Student: The target is a WYL domain-containing protein from Christensenella, possibly just one domain of it: MDIIDRTLAFAKREDRPVIVVYQGKKGISQRRVYVRGIAGDKITVYCTQKKAIRVFDRAGVLSAMLADE

The starting design is a 78-residue minibinder: LREAFREAFEIVANTDDPAEAKRAFEDFARKIGDPYFVENLYQAYKQIAKDAKSAAEKKEKARTVYDIERDWWLRKNQ

Backbone model:
């Protein structure tokens, strides 16, 4: 269980925002999210800037760091 | 601090030696006093190296992540 997995699980449990660097089809982007679900190869998040639920591939989450509130 | 970030990136982006990369990240963590941030960055570089189809793609994606993470860290710590 790597540091990214630990950060995502902690953030979900504690309802803390996370800064995620995500590699998707459109490229690499930075997003501020709340983790709503962790299910194997999928991470369900609420993206604060888009005000929308998104599903990330776990493999595309390059970095996850706890954000300030 | 920008110089420390650049030095770490140059070593990691250009080396195939795992021991040299580990040493560079450990030294970098000590220089900026944030081992949690540096461990996250190292994970990002490892995934990029695993997924890249060429040395050029590896360097380009590593640069993109480096720029994003450096800017975020500097904003948070100033």
């Amino acid at each position: 269980m790597d540091i990214i997995d630990r950060t995502l699980a902690f953030a979900k449990r504690e309802d803390r925002p996370v800064i995620v660097v995500y590699q998707g089809k459109k490229g690499i982007s930075q997003r501020r999210v709340y983790v709503r679900g962790i299910a194997g190869d999928k991470i369900t998040v609420y993206c604060t800037q888009k005000k929308a639920i998104r599903v990330f591939d776990r493999a595309g989450v390059l970095s996850a760091m706890l954000a300030d509130e | 601090l920008r110089e420390a970030f650049r030095e770490a990136f140059e070593i990691v982006a250009n080396t195939d030696d795992p021991a040299e990369a580990k040493r560079a990240f450990e030294d970098f963590a000590r220089k900026i006093g944030d081992p949690y941030f540096v461990e996250n960055l190292y994970q990002a570089y490892k995934q990029i190296a695993k997924d890249a189809k060429s040395a050029a793609e590896k360097k380009e994606k590593a640069r993109t992540v480096y720029d994003i993470e450096r800017d975020w860290w500097l904003r948070k710590n100033q």

How does it sit?

Tutor: Its third and fourth helices lie against the target's strands and a neighbouring helix. Binder Y36 and N40 make hydrogen bonds around target S63 and A64, while A44, Q47 and I48 gather around target L62. The fourth helix runs across target I28, V21 and I19, and its K61 hydrogen-bonds to target Q23. All structures here are modelled, and every binding effect is a prediction, not a measurement.

Student: The first design combines A8V, Q47R, A56E and E69M. Binder A8 and A56 have no steady target contact, Q47 touches target L62, and E69 touches target V21 and hydrogen-bonds to S63. How would you characterise the impact on the bound state?

Tutor: It is predicted to be stabilised, and all four swaps are kept. R47 still touches target L62, M69 lies against target S63 and M65, and V8 and E56 make no steady contact. Methionine may suit this largely nonpolar patch better than a charged glutamate, but no swap can be credited alone.

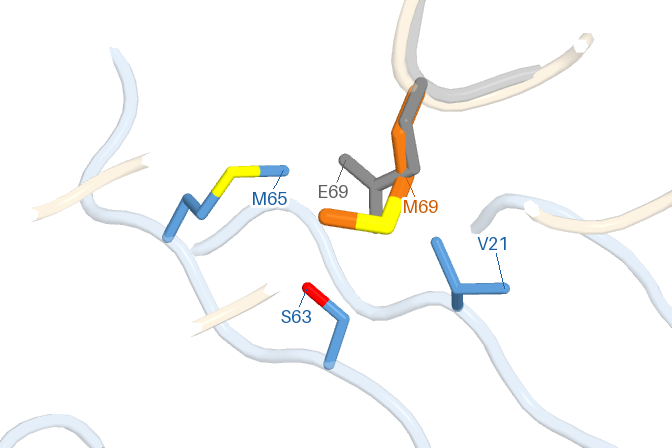
E69M near target V21, S63 and M65, with the old side chain gray, the new one orange and target residues blue. Throughout, dashed lines are the polar contacts of just the one model drawn; the text counts only contacts that most of the models share.

Student: Binder N40 hydrogen-bonds to target S63 and the A64 backbone, and touches M65. Is binding preserved with N40Q?

Tutor: No, it's predicted to fall sharply against the best design so far. Q40 keeps those contacts and also reaches target I3 and T7, so the contacts don't explain the loss. Perhaps the longer side chain fits only with strain.

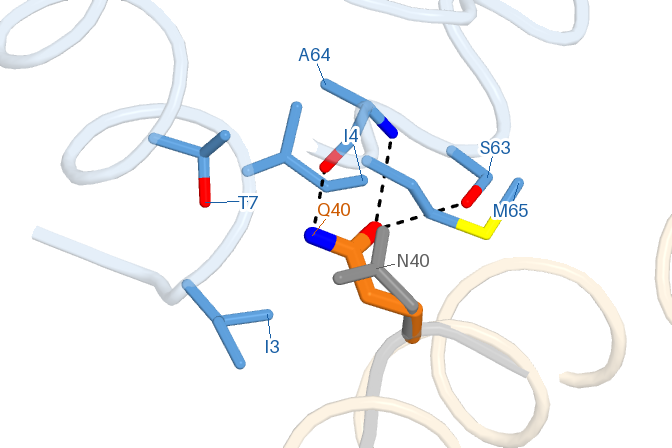
N40Q beside target I3, T7, S63, A64 and M65.

Student: Take Y36N, N40Q, Q43A and K76R together. Binder Y36 touches target I3 and M65 and hydrogen-bonds to T7 and the backbone of A64 and L66. N40 bonds to target S63 and A64, Q43 touches target I4, and K76 grazes target D68. Is this neutral for binding?

Tutor: No, it's predicted to be very detrimental. N36 retains only target I3 and A43 loses its contact, though R76 gains a salt bridge to target D68. Losing tyrosine's reach may hurt, but N40Q is already costly alone.

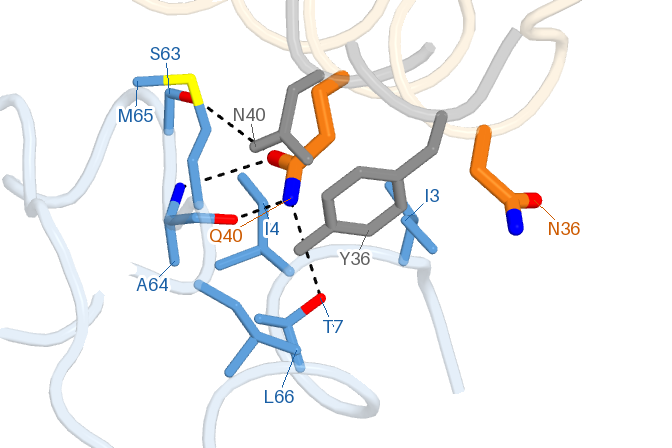
N40Q and Y36N near target I3, T7, S63, A64 and M65.

Student: What do Y36L, F37Y, E39Q and A44V do to the bound state? Binder Y36 has that hydrogen-bond network, while F37, E39 and A44 touch target M65, I3 and L62 respectively.

Tutor: It is strongly destabilised in the model. Y37, Q39 and V44 keep those partners, but L36 only brushes target I3, and binder N40 loses its hydrogen bonds. Leucine lacks tyrosine's length and hydroxyl, a plausible cause, though it isn't isolated.

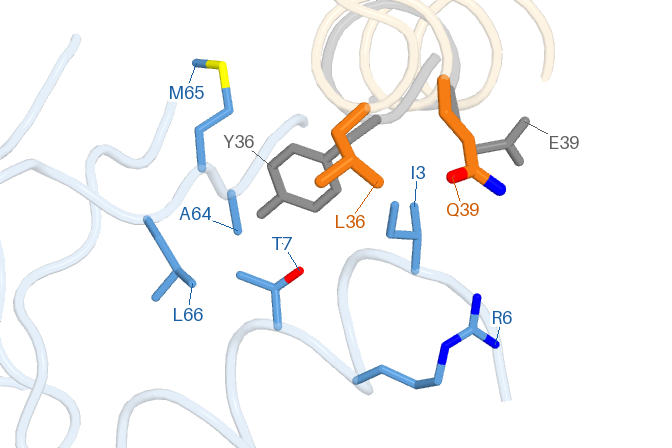
Y36L and E39Q near target I3, R6, T7 and M65.

Student: Binder R70 has no steady target contact. Does binding survive R70K?

Tutor: Yes, it's predicted to be essentially preserved. K70 makes no steady contact either, and keeping the positive charge probably leaves little changed. The best design so far retains R70.

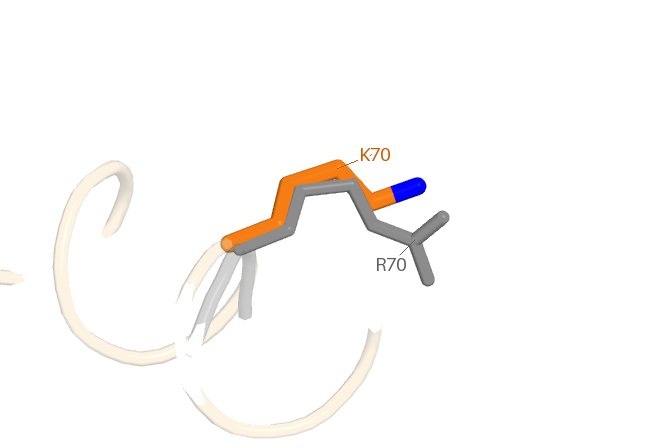
R70K, with no target residue close enough to draw.

Student: Binder Y66 also lacks a steady target contact. Is Y66F a neutral change?

Tutor: No, it's predicted to be beneficial, and it carries forward. F66 makes no steady contact itself. Binder I48 picks up target L62, while Q43 loses target I4 and V65 loses target V21. That doesn't clearly explain the gain; removing the hydroxyl may alter how the binder's helices settle.

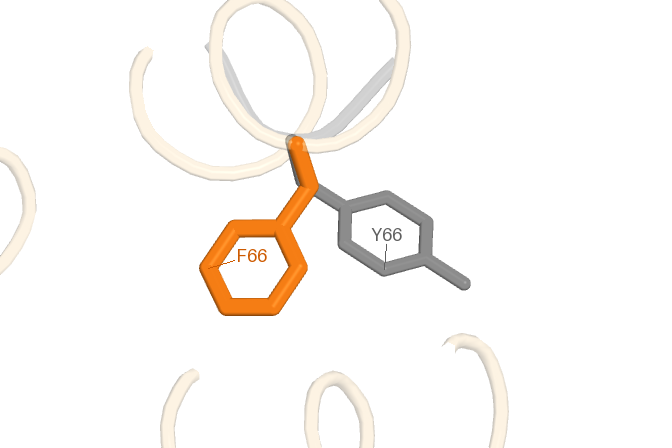
Y66F, with no target residue near enough to show.

Student: Binder V65 rests against target I28. How does V65A affect the bound state?

Tutor: It is predicted to be about unaltered. The smaller alanine only skims target I28, suggesting that this contact contributes little. V65 stays.

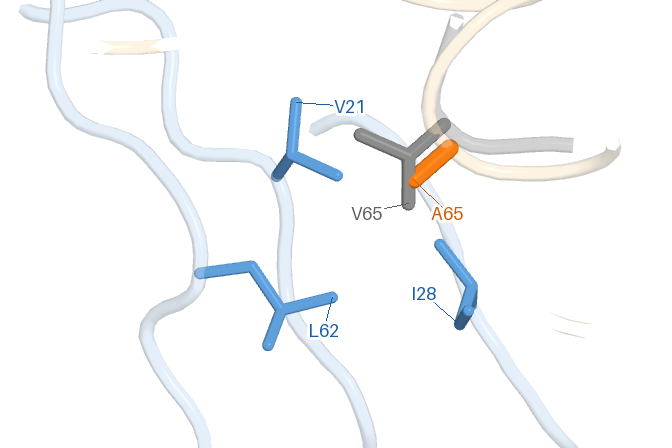
V65A near target V21, I28 and L62.

Student: Consider E39W, Q43W, R47I and K76L. Binder E39 touches target I3 and R47 touches target L62. Q43 lightly brushes target D2, I3, I4 and L62, and K76 grazes target L66. Is binding preserved?

Tutor: No, the predicted reduction is large. W39 touches target I3, W43 covers target D2, I3 and I4, I47 keeps target L62, and L76 has no steady contact. Binder N40 loses its hydrogen bonds, so the added bulk may displace the helix from its polar partners.

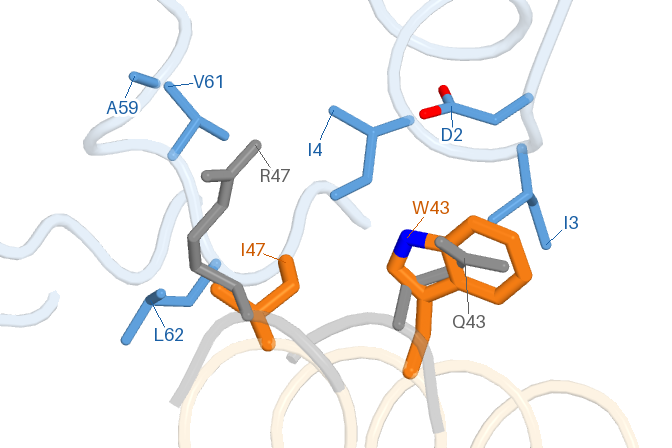
Q43W and R47I near target D2, I3, I4 and L62.

Student: Is E39V alone neutral, given that binder E39 touches target I3?

Tutor: No, it's predicted to be detrimental. V39 hardly reaches target I3, and binder N40 again loses its hydrogen bonds. Binder R47 bonds to the target's A59 backbone but comes close to the like-charged target R58. The helix seems to shift when glutamate goes.

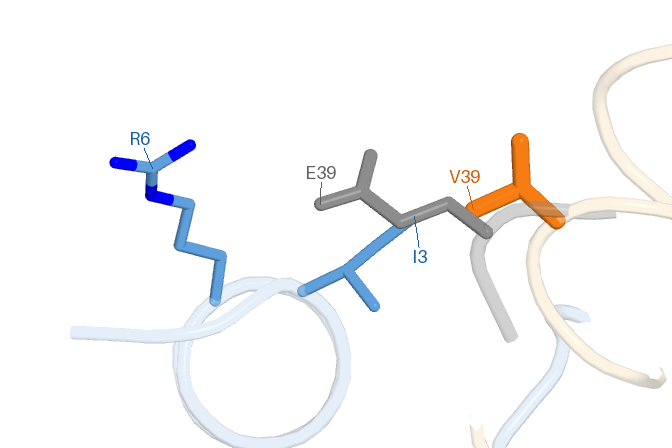
E39V beside target I3 and R6.

Student: How does the bound state respond to A44T, R47K, M69D and W72F? Binder A44 and R47 touch target L62, M69 touches target S63 and M65, and W72 touches target I19 and M65.

Tutor: The prediction is strong destabilisation. T44, K47 and D69 hydrogen-bond to the target's L62 backbone, A59 backbone and S63 respectively, and F72 keeps tryptophan's partners. Yet binder N40 loses its bonds. The new ones apparently don't compensate, and burying aspartate's charge may add a cost.

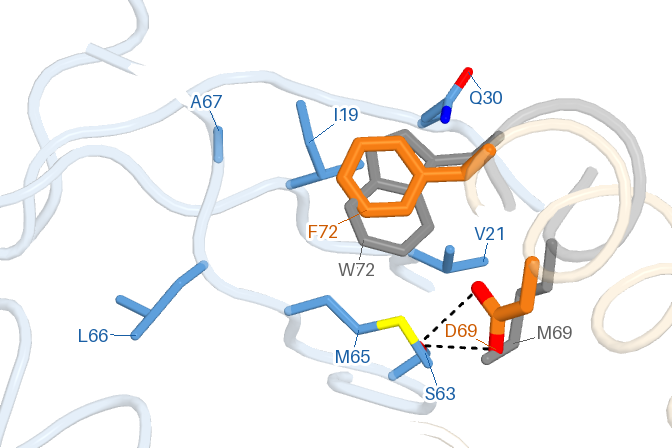
W72F and M69D near target I19, V21, S63 and M65.

Student: The binder's A62 has no steady target contact. Is binding preserved with A62L?

Tutor: Preserved and improved, by the prediction, so this becomes the best design so far. The leucine makes no steady target contact either. However, binder Y36 gains a bond to the target's A64 backbone, Q43 regains target I4, and A44 forms a backbone-to-backbone hydrogen bond with target L62, while I48 loosens from it. Leucine may fill space within the binder and seat its third helix better.

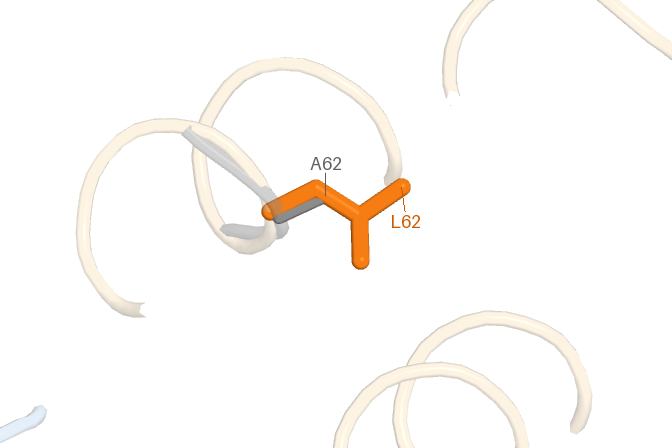
A62L in the binder, with no target residue within drawing range.

Student: Back at binder E39, which still touches target I3, is E39L neutral?

Tutor: No, it's expected to be very detrimental to binding. L39 keeps target I3, but the contacts gained with A62L disappear, and binder R47 approaches target R58. Since leucine does reach I3, nonpolar contact there seems insufficient; glutamate's charge or polarity may matter.

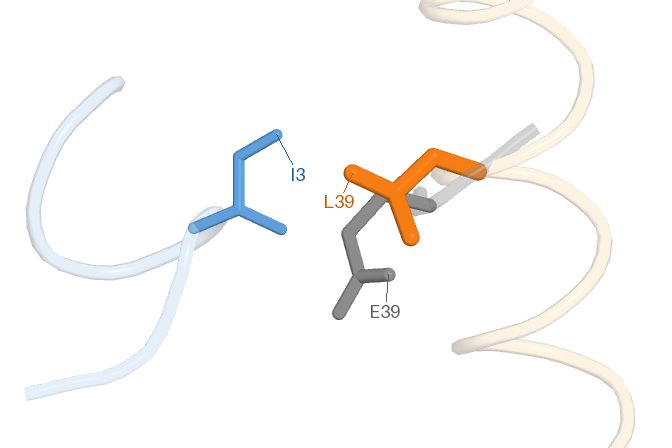
E39L beside target I3.

Student: What is the impact of Y36E, A44S, W72E and K76G? Binder Y36 spans target I3, T7 and A64 through L66, and A44 touches and bonds to target L62. W72 lies against target I19 and M65, and K76 grazes target L66.

Tutor: The modelled bound state is greatly destabilised. E36 keeps only target I3, E72 scarcely meets the target, and G76 has no steady contact. S44 hydrogen-bonds to target S63 and the L62 backbone. Replacing both aromatic rings with charges probably leaves the nonpolar surface around target M65 poorly covered.

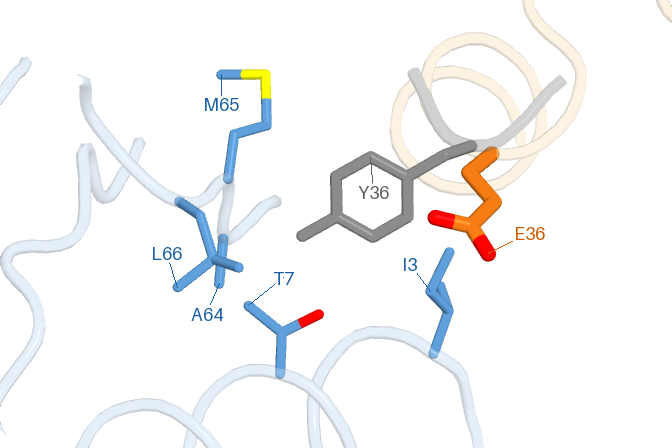
Y36E near target I3, T7, A64, M65 and L66.

Student: Does binding hold up if E39A shortens the binder side chain that touches target I3?

Tutor: No, it's predicted to be reduced. A39 has only glancing contact with target I3, binder Q43 loses target I4, and A44 loses its backbone bond. Alanine, valine and leucine all fare worse than glutamate, which points to more than size.

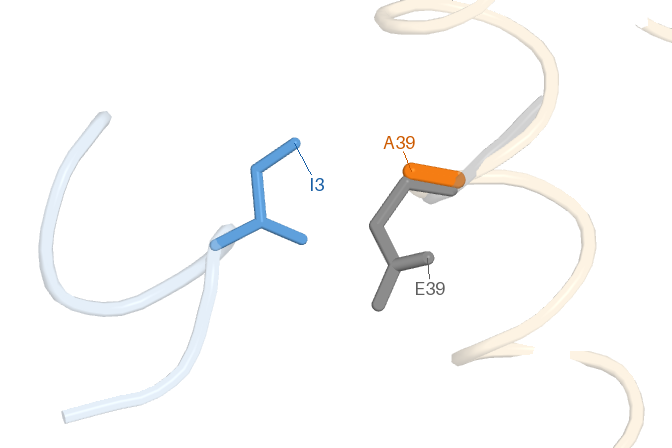
E39A next to target I3.

Student: Binder Q43 touches target I4. Is Q43E neutral?

Tutor: Yes, about neutral in the prediction. E43 keeps target I4 and adds target D2, though their negative charges are close. The extra contact may offset the repulsion, or solvent may soften it. Q43 remains.

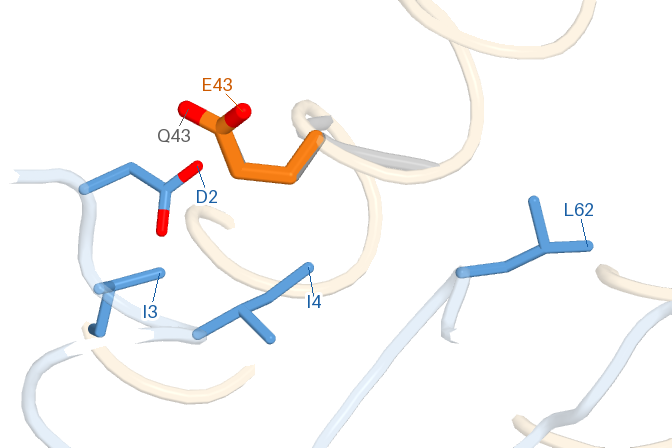
Q43E near target D2, I3, I4 and L62.

Student: Binder N40 still bonds to target S63 and A64 and touches M65. What does N40A do to the bound state?

Tutor: It is predicted to be destabilised. A40 keeps target M65, but its side chain cannot hydrogen-bond, and binder Y36 loses its links to target I3, T7 and A64. With glutamine also faring badly, asparagine seems to offer the right polar group at the right length.

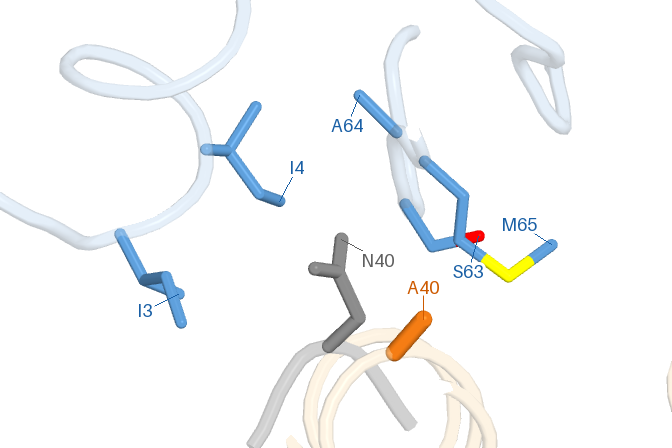
N40A near target I3, S63, A64 and M65.

Student: Binder I48 now just grazes target L62. Is binding preserved with I48F?

Tutor: No, a steep drop is predicted. F48 makes firmer contact with target L62, but binder A44 loses its backbone bond to that residue and M69 loses target V21. The ring may wedge the surfaces apart.

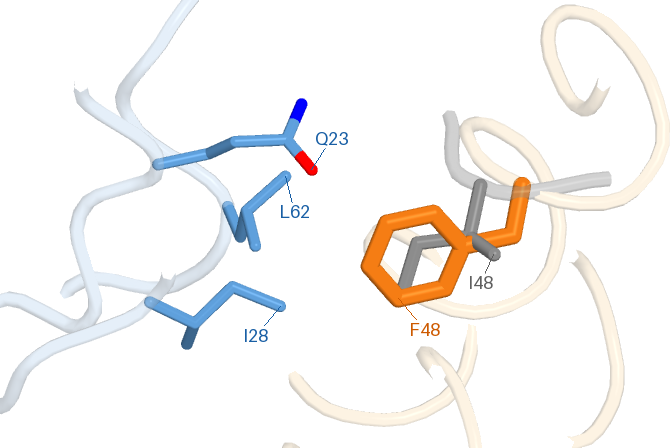
I48F near target Q23, I28 and L62.

Student: Are Q43I, A44V, R47A and I48L neutral together? Binder Q43 touches target I4, A44 and R47 touch target L62, with A44 also bonding to its backbone, and I48 grazes it.

Tutor: No, they're predicted to be very detrimental. The model cannot place this binder reliably, so there are no contacts to interpret. Valine might crowd the close approach at position 44, but that is conjecture.

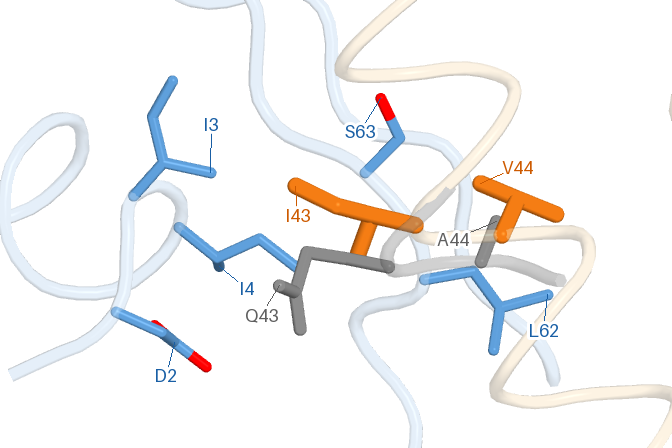
Q43I and A44V near target D2, I3, I4, L62 and S63.

Student: Which design is best overall?

Tutor: The one carrying A8V, Q47R, A56E, A62L, Y66F and E69M. It has a confidently modelled interface and is predicted to bind far better than the start. Its sequence is: LREAFREVFEIVANTDDPAEAKRAFEDFARKIGDPYFVENLYQAYKRIAKDAKSAEEKKEKLRTVFDIMRDWWLRKNQ

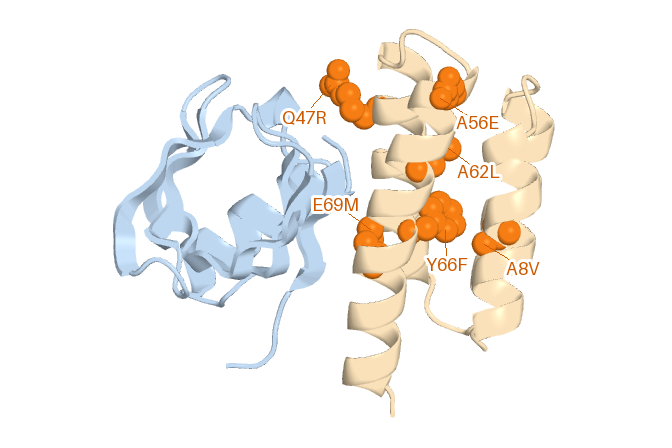
The final complex, with the target pale blue, the binder pale orange and side chains that differ from the start as orange spheres.

Student: So what does this target want from a binder?

Tutor: The predictions favor hydrogen bonds to the target's L62 to L66 strand, surrounded by nonpolar contact. Binder position 40 wants asparagine for target S63 and A64, and 39 prefers glutamate beside target I3. Tyrosine at 36 and a small alanine at 44 appear to support that arrangement. F37, M69 and W72 cover the patch formed by target I19, V21 and M65, and R47 lies against target L62, though none of these six is tested alone.

Behind the interface, the predictions favor leucine at binder position 62 and phenylalanine at 66, while 43, 65 and 70 tolerate the modest swaps tried. They argue against lengthening or trimming N40, nonpolar replacements at 39, a bulky ring at 48, and probably giving up the aromatic rings at 36 and 72. Above all, avoid adding contacts at the expense of the hydrogen bonds along that target strand.